# Mutating a minibinder against an anti-sigma factor antagonist

The target is an anti-sigma factor antagonist from Cytophagales.

Target sequence: MKLTYTLEKENKAHFLFVKGDLIGDEVGPKLVELVSDAVNDGIKYFVVDLSEIRYISSSGIGLLITMLTKMRNAGGEVYLTSPSEHVKKLLIITKLNNIFTVFESIEEAKSKI

Starting binder sequence: SRRLRRRAKRRLRRYLRDVAGFSEDEVERVLRYFDDALDEMLEDIAEGFLEYFLRRLDETDDEDERESIIRLFAIIAALEAPPEEREYFLRRLQ

The two are predicted to dock like this:
């Protein structure tokens, strides 16, 4: 499934909604660019909503980590929201749930911003 | 860069052999899959991934963080394996 996305900009945070498979395809560099733009705009919270993601490959993990790196280097943070049960299990076995802050919903993430 | 990749593979090899108890053949397969995983990433993405985690490995005093990072290297490699082998390695890494 080709990855598609929508970006919503709010005052303190950008919200990225991704759909399809997170597999490090040609859309990946565009997502990294969106993070770089957020950093340049002084945004400290970049939220990636996973509600429409069914699968994450190794290159998809690499992409998420690269986004995290760029935000953290600028003093910001990346939050993950709304993972499916399958994605939650993946985050747990990879220990990515210890690296990313993961929320059950975008509303929960907003309450912490 | 090839230097960062080589550093990551050295730490991954040690972990697989000494902590996870993989056979030498299994270690070499996982290292090959690790190369495959990084090769499927665009170069800038792979470099950012390696730079971040190798810096954390150098800087952290937290043994749990250190092990989690090296396990992450192992798991991204395992995800590149064919389905049968992938399930096997993921189970072994739990």
């Amino acid at each position: 499934m080709k990855l598609t996305y929508t970006l919503e900009k709010e005052n303190k945070a950008h919200f990225l909604f991704v759909k399809g498979d997170l597999i490090g395809d040609e859309v990946g560099p565009k997502l990294v660019e969106l993070v770089s733009d957020a950093v340049n705009d002084g945004i400290k919270y970049f939220v990636v909503d996973l509600s429409e993601i069914r699968y994450i490959s190794s290159s998809g993990i690499g992409l998420l980590i690269t986004m995290l790196t760029k935000m953290r280097n600028a003093g910001g943070e990346v939050y993950l929201t709304s993972p499916s049960e399958h994605v939650k299990k993946l985050l747990i076995i990879t220990k990515l749930n210890n690296i990313f802050t993961v929320f059950e919903s975008i509303e929960e993430a907003k309450s912490k911003i | 860069s090839r230097r960062l990749r080589r550093r990551a593979k050295r730490r991954l090899r040690r972990y697989l052999r000494d902590v996870a108890g993989f056979s030498e053949d299994e270690v070499e397969r996982v290292l090959r899959y690790f190369d495959d995983a990084l090769d499927e990433m665009l170069e800038d993405i792979a470099e950012g991934f390696l730079e971040y985690f190798l810096r954390r490995l150098d800087e952290t005093d937290d043994e749990d963080e250190r092990e989690s990072i090296i396990r992450l290297f192992a798991i991204i490699a395992a995800l590149e394996a064919p389905p049968e082998e992938r399930e096997y390695f993921l189970r072994r890494l739990q």

All structures and binding effects described here are computed predictions, not laboratory measurements.

## 1. Ile45 to Asp and Ile75 to Lys

Q: The starting binder has no reliable pose, so its contacts are unknown. Does mutating its Ile45 to Asp in helix 3 and Ile75 to Lys in helix 4 weaken the interaction?

A: Yes, the predicted interaction weakens. Two hydrophobic side chains become charged, and either could be responsible. The starting design remains the parent sequence, on which the next mutant is built.

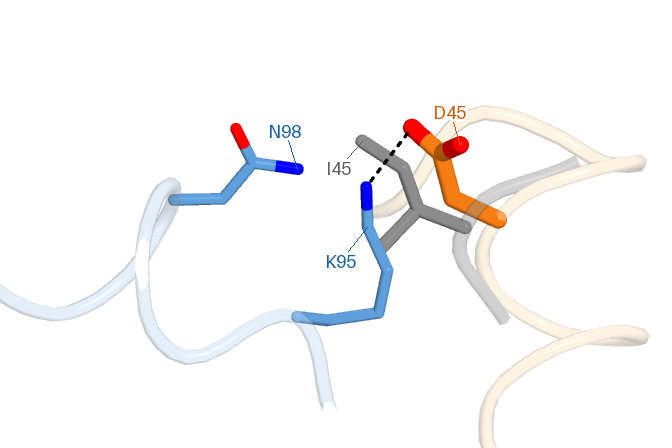
Ile45 to Asp near target Lys95 and Asn98 (blue), with the old side chain (gray) overlaid on the pose of the new one (orange). These views use one predicted model apiece and draw its polar contacts as dashes; the discussion ignores those that don't recur across predictions.

## 2. Phe49 to Asp

Q: How does Phe49 to Asp, in the binder's helix 3, rate as a modification?

A: Most likely harmful to predicted binding, so it is dropped. Trading an aromatic ring for a small charged group may remove useful hydrophobic surface.

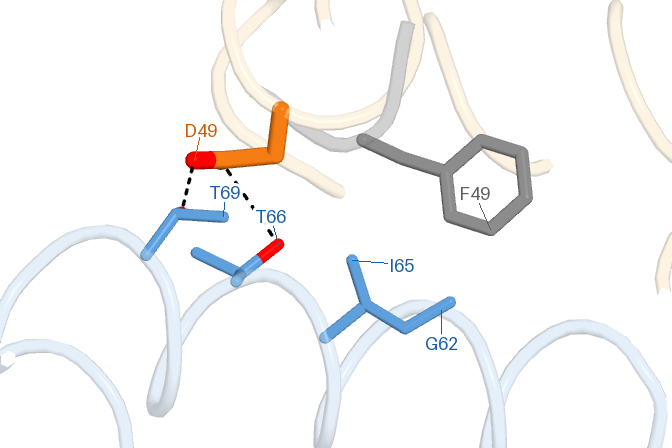
Phe49 to Asp, with target Gly62, Ile65, Thr66 and Thr69.

## 3. Met41 to Ala

Q: After Met41 to Ala, in the loop before helix 3, does the binder bind more or less avidly?

A: Less avidly, the prediction suggests, and Met41 stays. Alanine lacks methionine's flexible nonpolar reach, though the pose is too uncertain to identify a lost contact.

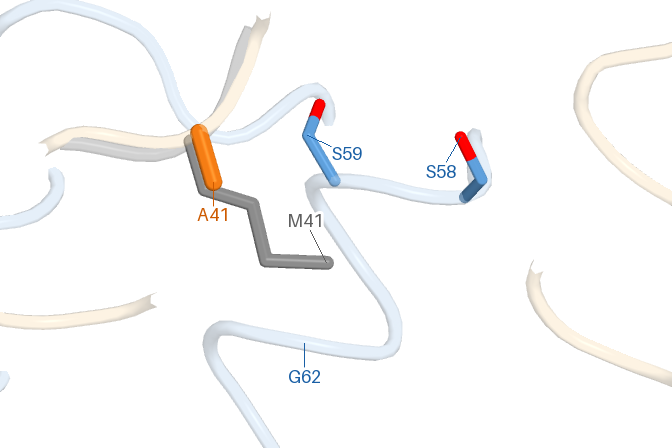
Met41 to Ala, with target Ser58, Ser59 and Gly62.

## 4. Glu47 to Asp and Ile75 to Lys

Q: Does pairing Glu47 to Asp in the binder's helix 3 with Ile75 to Lys weaken the interaction?

A: No, the predicted interaction is essentially unaffected, and neither mutation is kept. Lys75 is tolerated here, which hints that Asp45 was the first mutant's problem.

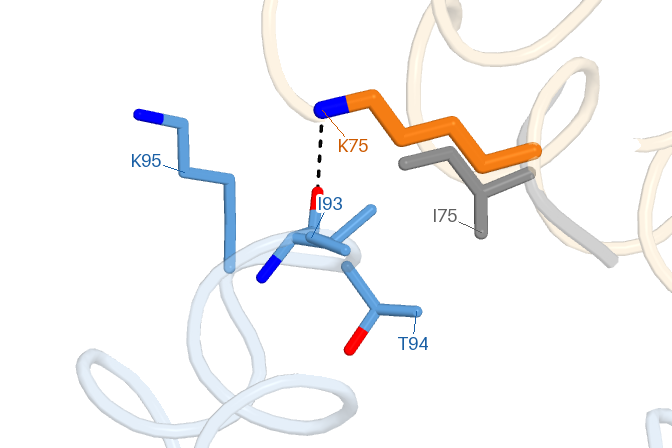
Ile75 to Lys, with target Ile93, Thr94 and Lys95.

## 5. Leu79 to Asn

Q: How does Leu79 to Asn, in the binder's helix 4, rate?

A: Probably harmful, as modelled, so Leu79 stays. Asparagine is similar in size but polar and less suited to helices, and either property could matter.

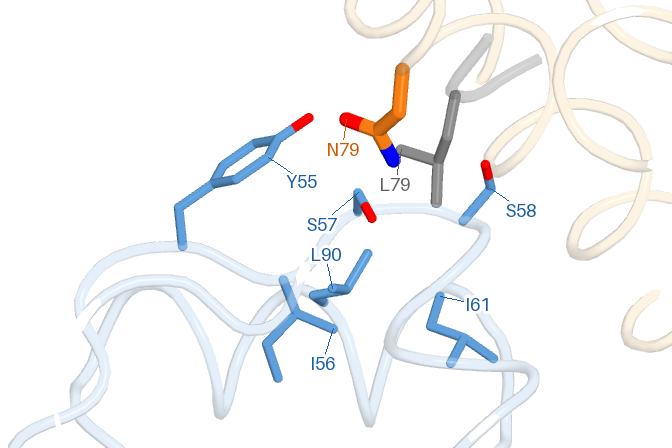
Leu79 to Asn, with target residues including Tyr55, Ser58, Ile61 and Leu90.

## 6. Ile45 to Asn and Tyr52 to Gln

Q: After Ile45 to Asn and Tyr52 to Gln, both in helix 3, does the binder hold the target more or less avidly?

A: Less avidly, by prediction, and both are discarded. The amides may make one face of the helix too polar, but their effects cannot be separated.

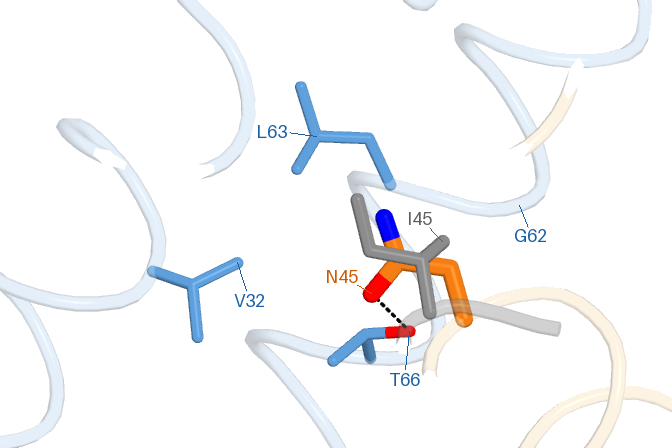
Ile45 to Asn, with target Val32, Gly62, Leu63 and Thr66.

## 7. Leu72 to Phe

Q: Does Leu72 to Phe, in the binder's helix 4, weaken the interaction?

A: No, computed binding is about the same. A larger hydrophobic side chain seems acceptable without offering an advantage, so the parent sequence keeps leucine.

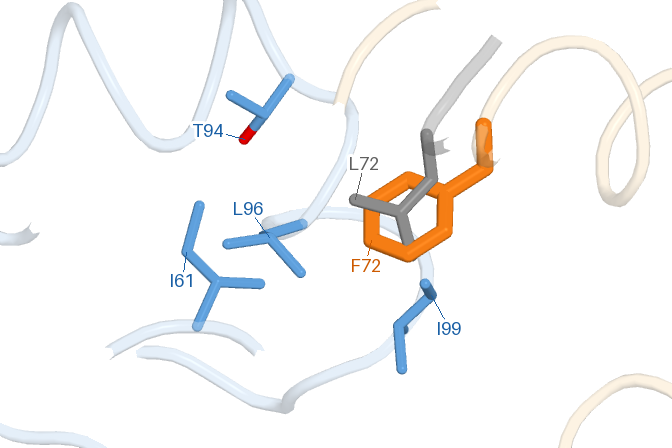
Leu72 to Phe, with target Ile61, Thr94, Leu96 and Ile99.

## 8. Glu80 to Tyr

Q: How should Glu80 to Tyr, also in the binder's helix 4, be rated?

A: Most likely harmful to modelled binding, and Glu80 stays. A bulky ring may be a poor substitute for the carboxylate, although no dependable pose confirms this.

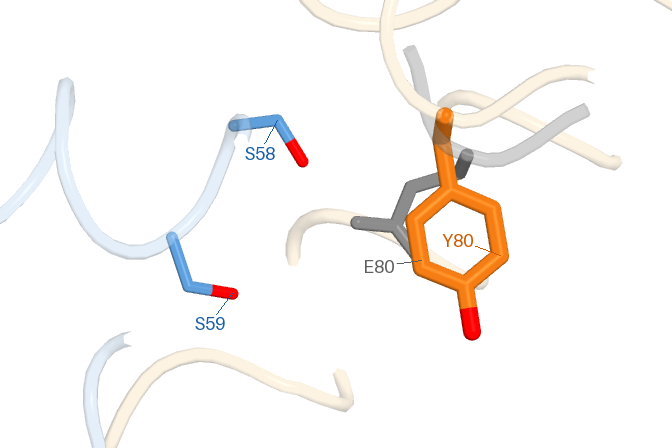
Glu80 to Tyr, with target Ser58 and Ser59.

## 9. Phe49 to Tyr and Leu90 to Ala

Q: With its Phe49 changed to Tyr and its Leu90, in helix 5, to Ala, does the binder bind more or less avidly?

A: Less avidly, the prediction indicates, so neither is adopted. The added hydroxyl could be costly to bury, or the shortened side chain could leave a gap.

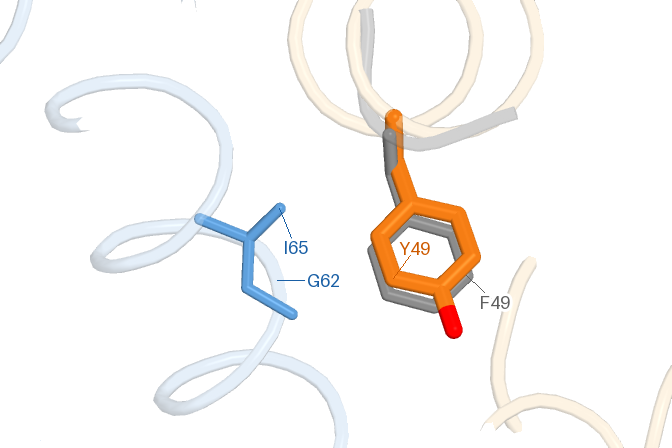
Phe49 to Tyr, with target Gly62 and Ile65.

## 10. Met41 to Gln and Ile45 to Val

Q: Do Met41 to Gln in the binder's loop and Ile45 to Val in helix 3 weaken the interaction?

A: Yes, the pair is predicted to weaken it and is set aside. One mutation adds polarity and the other trims a methyl group, and without a settled pose the cause is unclear.

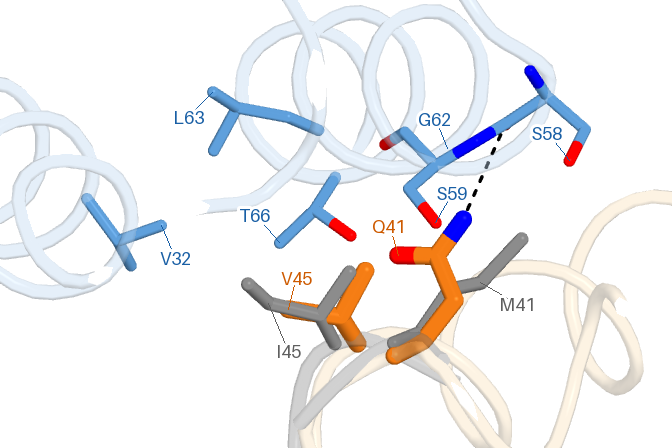
Met41 to Gln and Ile45 to Val, with target Val32, Ser58, Ser59, Gly62, Leu63 and Thr66.

## 11. Leu42 to Ser

Q: Binder Leu42 lies in the same loop, with no known target contacts. How does Leu42 to Ser rate?

A: Most likely beneficial to predicted binding, and this mutant becomes the parent sequence. The binder now takes a defined pose, yet Ser42 makes no consistent contact with the target. The gain may be indirect, with a small polar residue letting the loop settle.

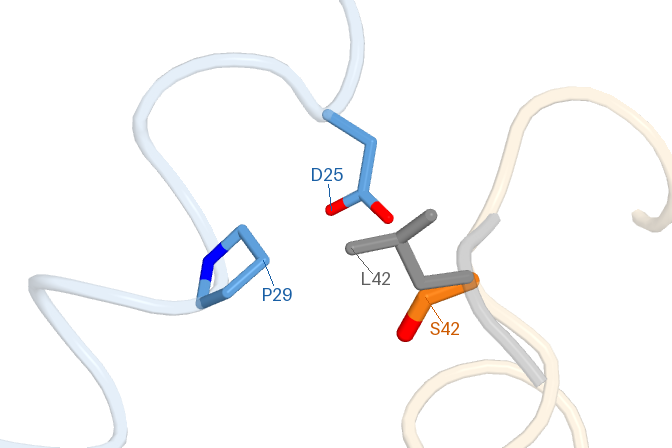
Leu42 to Ser, with target Asp25 and Pro29.

## 12. Ser42 to Arg

Q: Binder Ser42 has no regular partner on the target. After Ser42 to Arg, is binding more or less avid?

A: Less avid, as computed, so Ser42 stays. Arginine reaches target Pro29, but an extra contact need not be a gain. Since serine outperforms both leucine and arginine, this loop position probably prefers a small side chain.

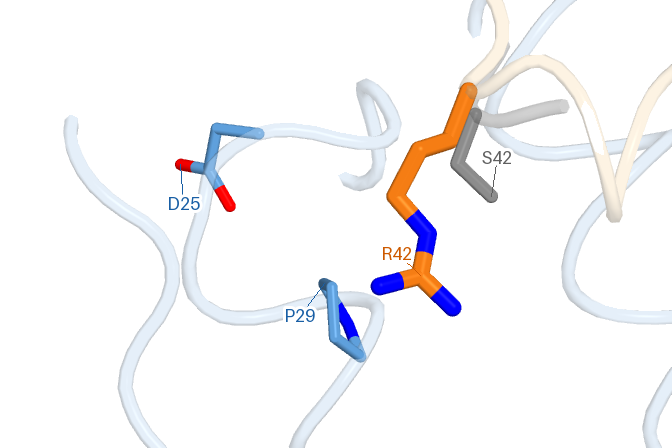
Ser42 to Arg, with target Asp25 and Pro29.

## 13. Met41 to Ala and Glu80 to Asp

Q: Binder Met41 rests against target Ser59 and Gly62, while binder Glu80 touches and hydrogen-bonds to target Ser58. Do Met41 to Ala and Glu80 to Asp weaken the interaction?

A: Yes, the predicted interaction weakens greatly, and the mutant is dropped. The binder loses its defined pose, perhaps because the shorter side chains no longer reach this end of the target helix. Ala41 was already unfavorable alone, whereas the share due to Asp80 is unknown.

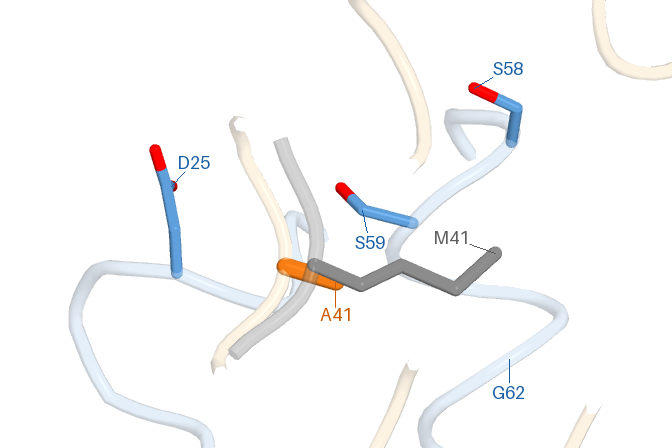
Met41 to Ala, with target Asp25, Ser58, Ser59 and Gly62.

## 14. Arg11 to Glu and Ile45 to Val

Q: Binder Arg11, in helix 1, has no lasting target contact, while binder Ile45 meets target Val32, Gly62 and Leu63. How do Arg11 to Glu and Ile45 to Val rate together?

A: Probably beneficial, by prediction, and both enter the parent sequence. Glu11 has no stable target partner either, and Val45 retains only target Gly62, so the contacts do not explain the gain. Val45 also appeared in a poorer mutant alongside Gln41, and neither mutation can be credited alone.

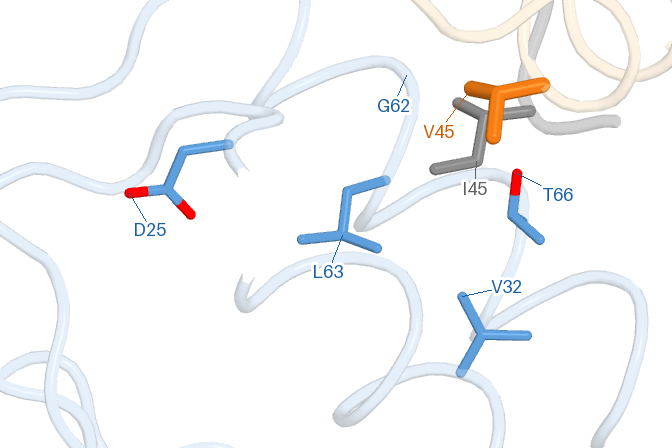
Ile45 to Val, with target Asp25, Val32, Gly62, Leu63 and Thr66.

## 15. Asp36 to Arg and Ile75 to Arg

Q: Binder Asp36, in helix 2, makes no persistent target contact, and binder Ile75 leans on target Thr94. After Asp36 to Arg and Ile75 to Arg, is binding more or less avid?

A: More avid, the prediction suggests, and both are carried forward. Arg36 gains no regular contact, but Arg75 lies against target Thr94 and Lys95 and hydrogen-bonds to the Thr94 backbone. Arginine's long reach and donor groups plausibly suit the exposed carbonyls at a helix end, though Arg36 may also contribute.

The pose shifts too. Binder Ser42 now meets target Pro29, and binder Val45 adds target Gly28 and Leu63. Binder Phe53 leaves target Ile65 and Ile99, and binder Leu72 leaves target Thr94.

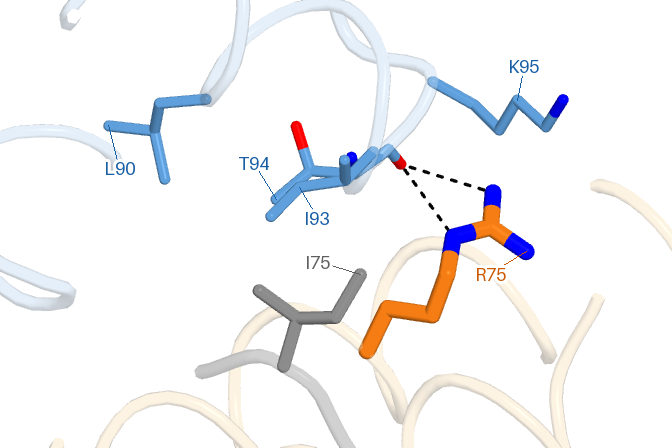
Ile75 to Arg, with target Leu90, Ile93, Thr94 and Lys95.

## 16. Arg75 to Thr

Q: Binder Arg75 touches target Thr94 and Lys95 and bonds to the Thr94 backbone. Does Arg75 to Thr weaken the interaction?

A: Yes, the predicted interaction is far weaker, so Arg75 stays. Threonine still touches target Thr94 but loses the hydrogen bond and the Lys95 contact, probably because it is too short. Binder Ser42, Val45 and Leu72 also lose target Pro29, Gly28 and Ile99, respectively. Binder Tyr52 gains target Thr69 and a hydrogen bond to target Arg72, and binder Phe53 regains target Ile65, apparently without compensating.

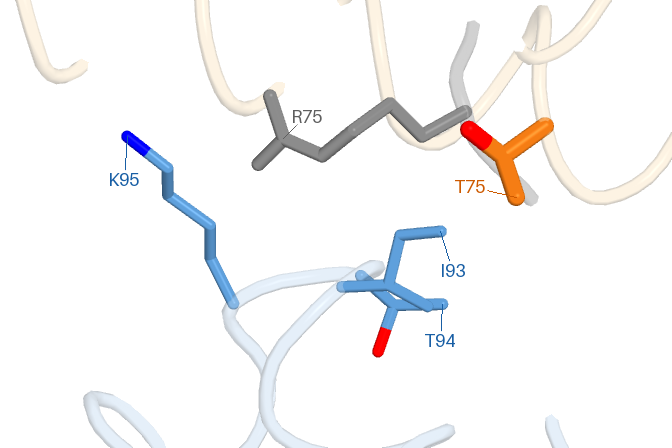
Arg75 to Thr, with target Ile93, Thr94 and Lys95.

## What this target wants from a binder

The best design is mutant 15, predicted to bind far better than the start and with a well-defined interface. It carries Arg11 to Glu, Asp36 to Arg, Leu42 to Ser, Ile45 to Val and Ile75 to Arg.

Final binder sequence: SRRLRRRAKRELRRYLRDVAGFSEDEVERVLRYFDRALDEMSEDVAEGFLEYFLRRLDETDDEDERESIIRLFARIAALEAPPEEREYFLRRLQ

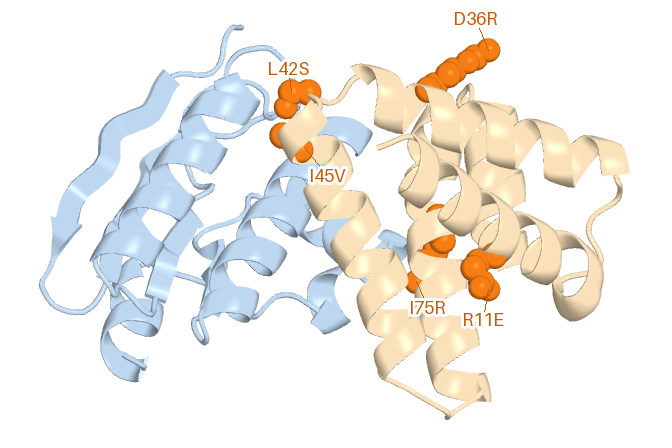
The final complex, with the target pale blue, the binder pale orange and the side chains that differ from the start as orange spheres.

The predictions favor a largely hydrophobic face along the target helix running from Ser58 to Asn73. Binder Met41, Val45 and Phe49 gather over target Gly62, whose lack of a side chain likely leaves room for them. Binder Tyr52 covers target Ile65, Leu68 and Ile99, and binder Ile76 meets target Ser58 and Ile61. Alongside, binder Leu72, Leu79 and Leu90 cover the target's patch of Leu90, Ile93, Thr94, Leu96 and Ile99.

Hydrogen bonds surround this face. Binder Arg75 bonds to the target Thr94 backbone, binder Glu80 to target Ser58, and binder Arg55 to target Asn73, while the backbone of binder helix 3 bonds to target Thr66 and Thr69.

On the binder, the predictions most directly favor a long hydrogen-bond donor, arginine, at 75, a small residue at 42, methionine at 41 and glutamate at 80. They disfavor bulk at 42, short side chains at 41 or 75, and tyrosine at 80. They also argue against small polar or charged replacements at 49 and 79, and probably at 45, where these were tried only in combination.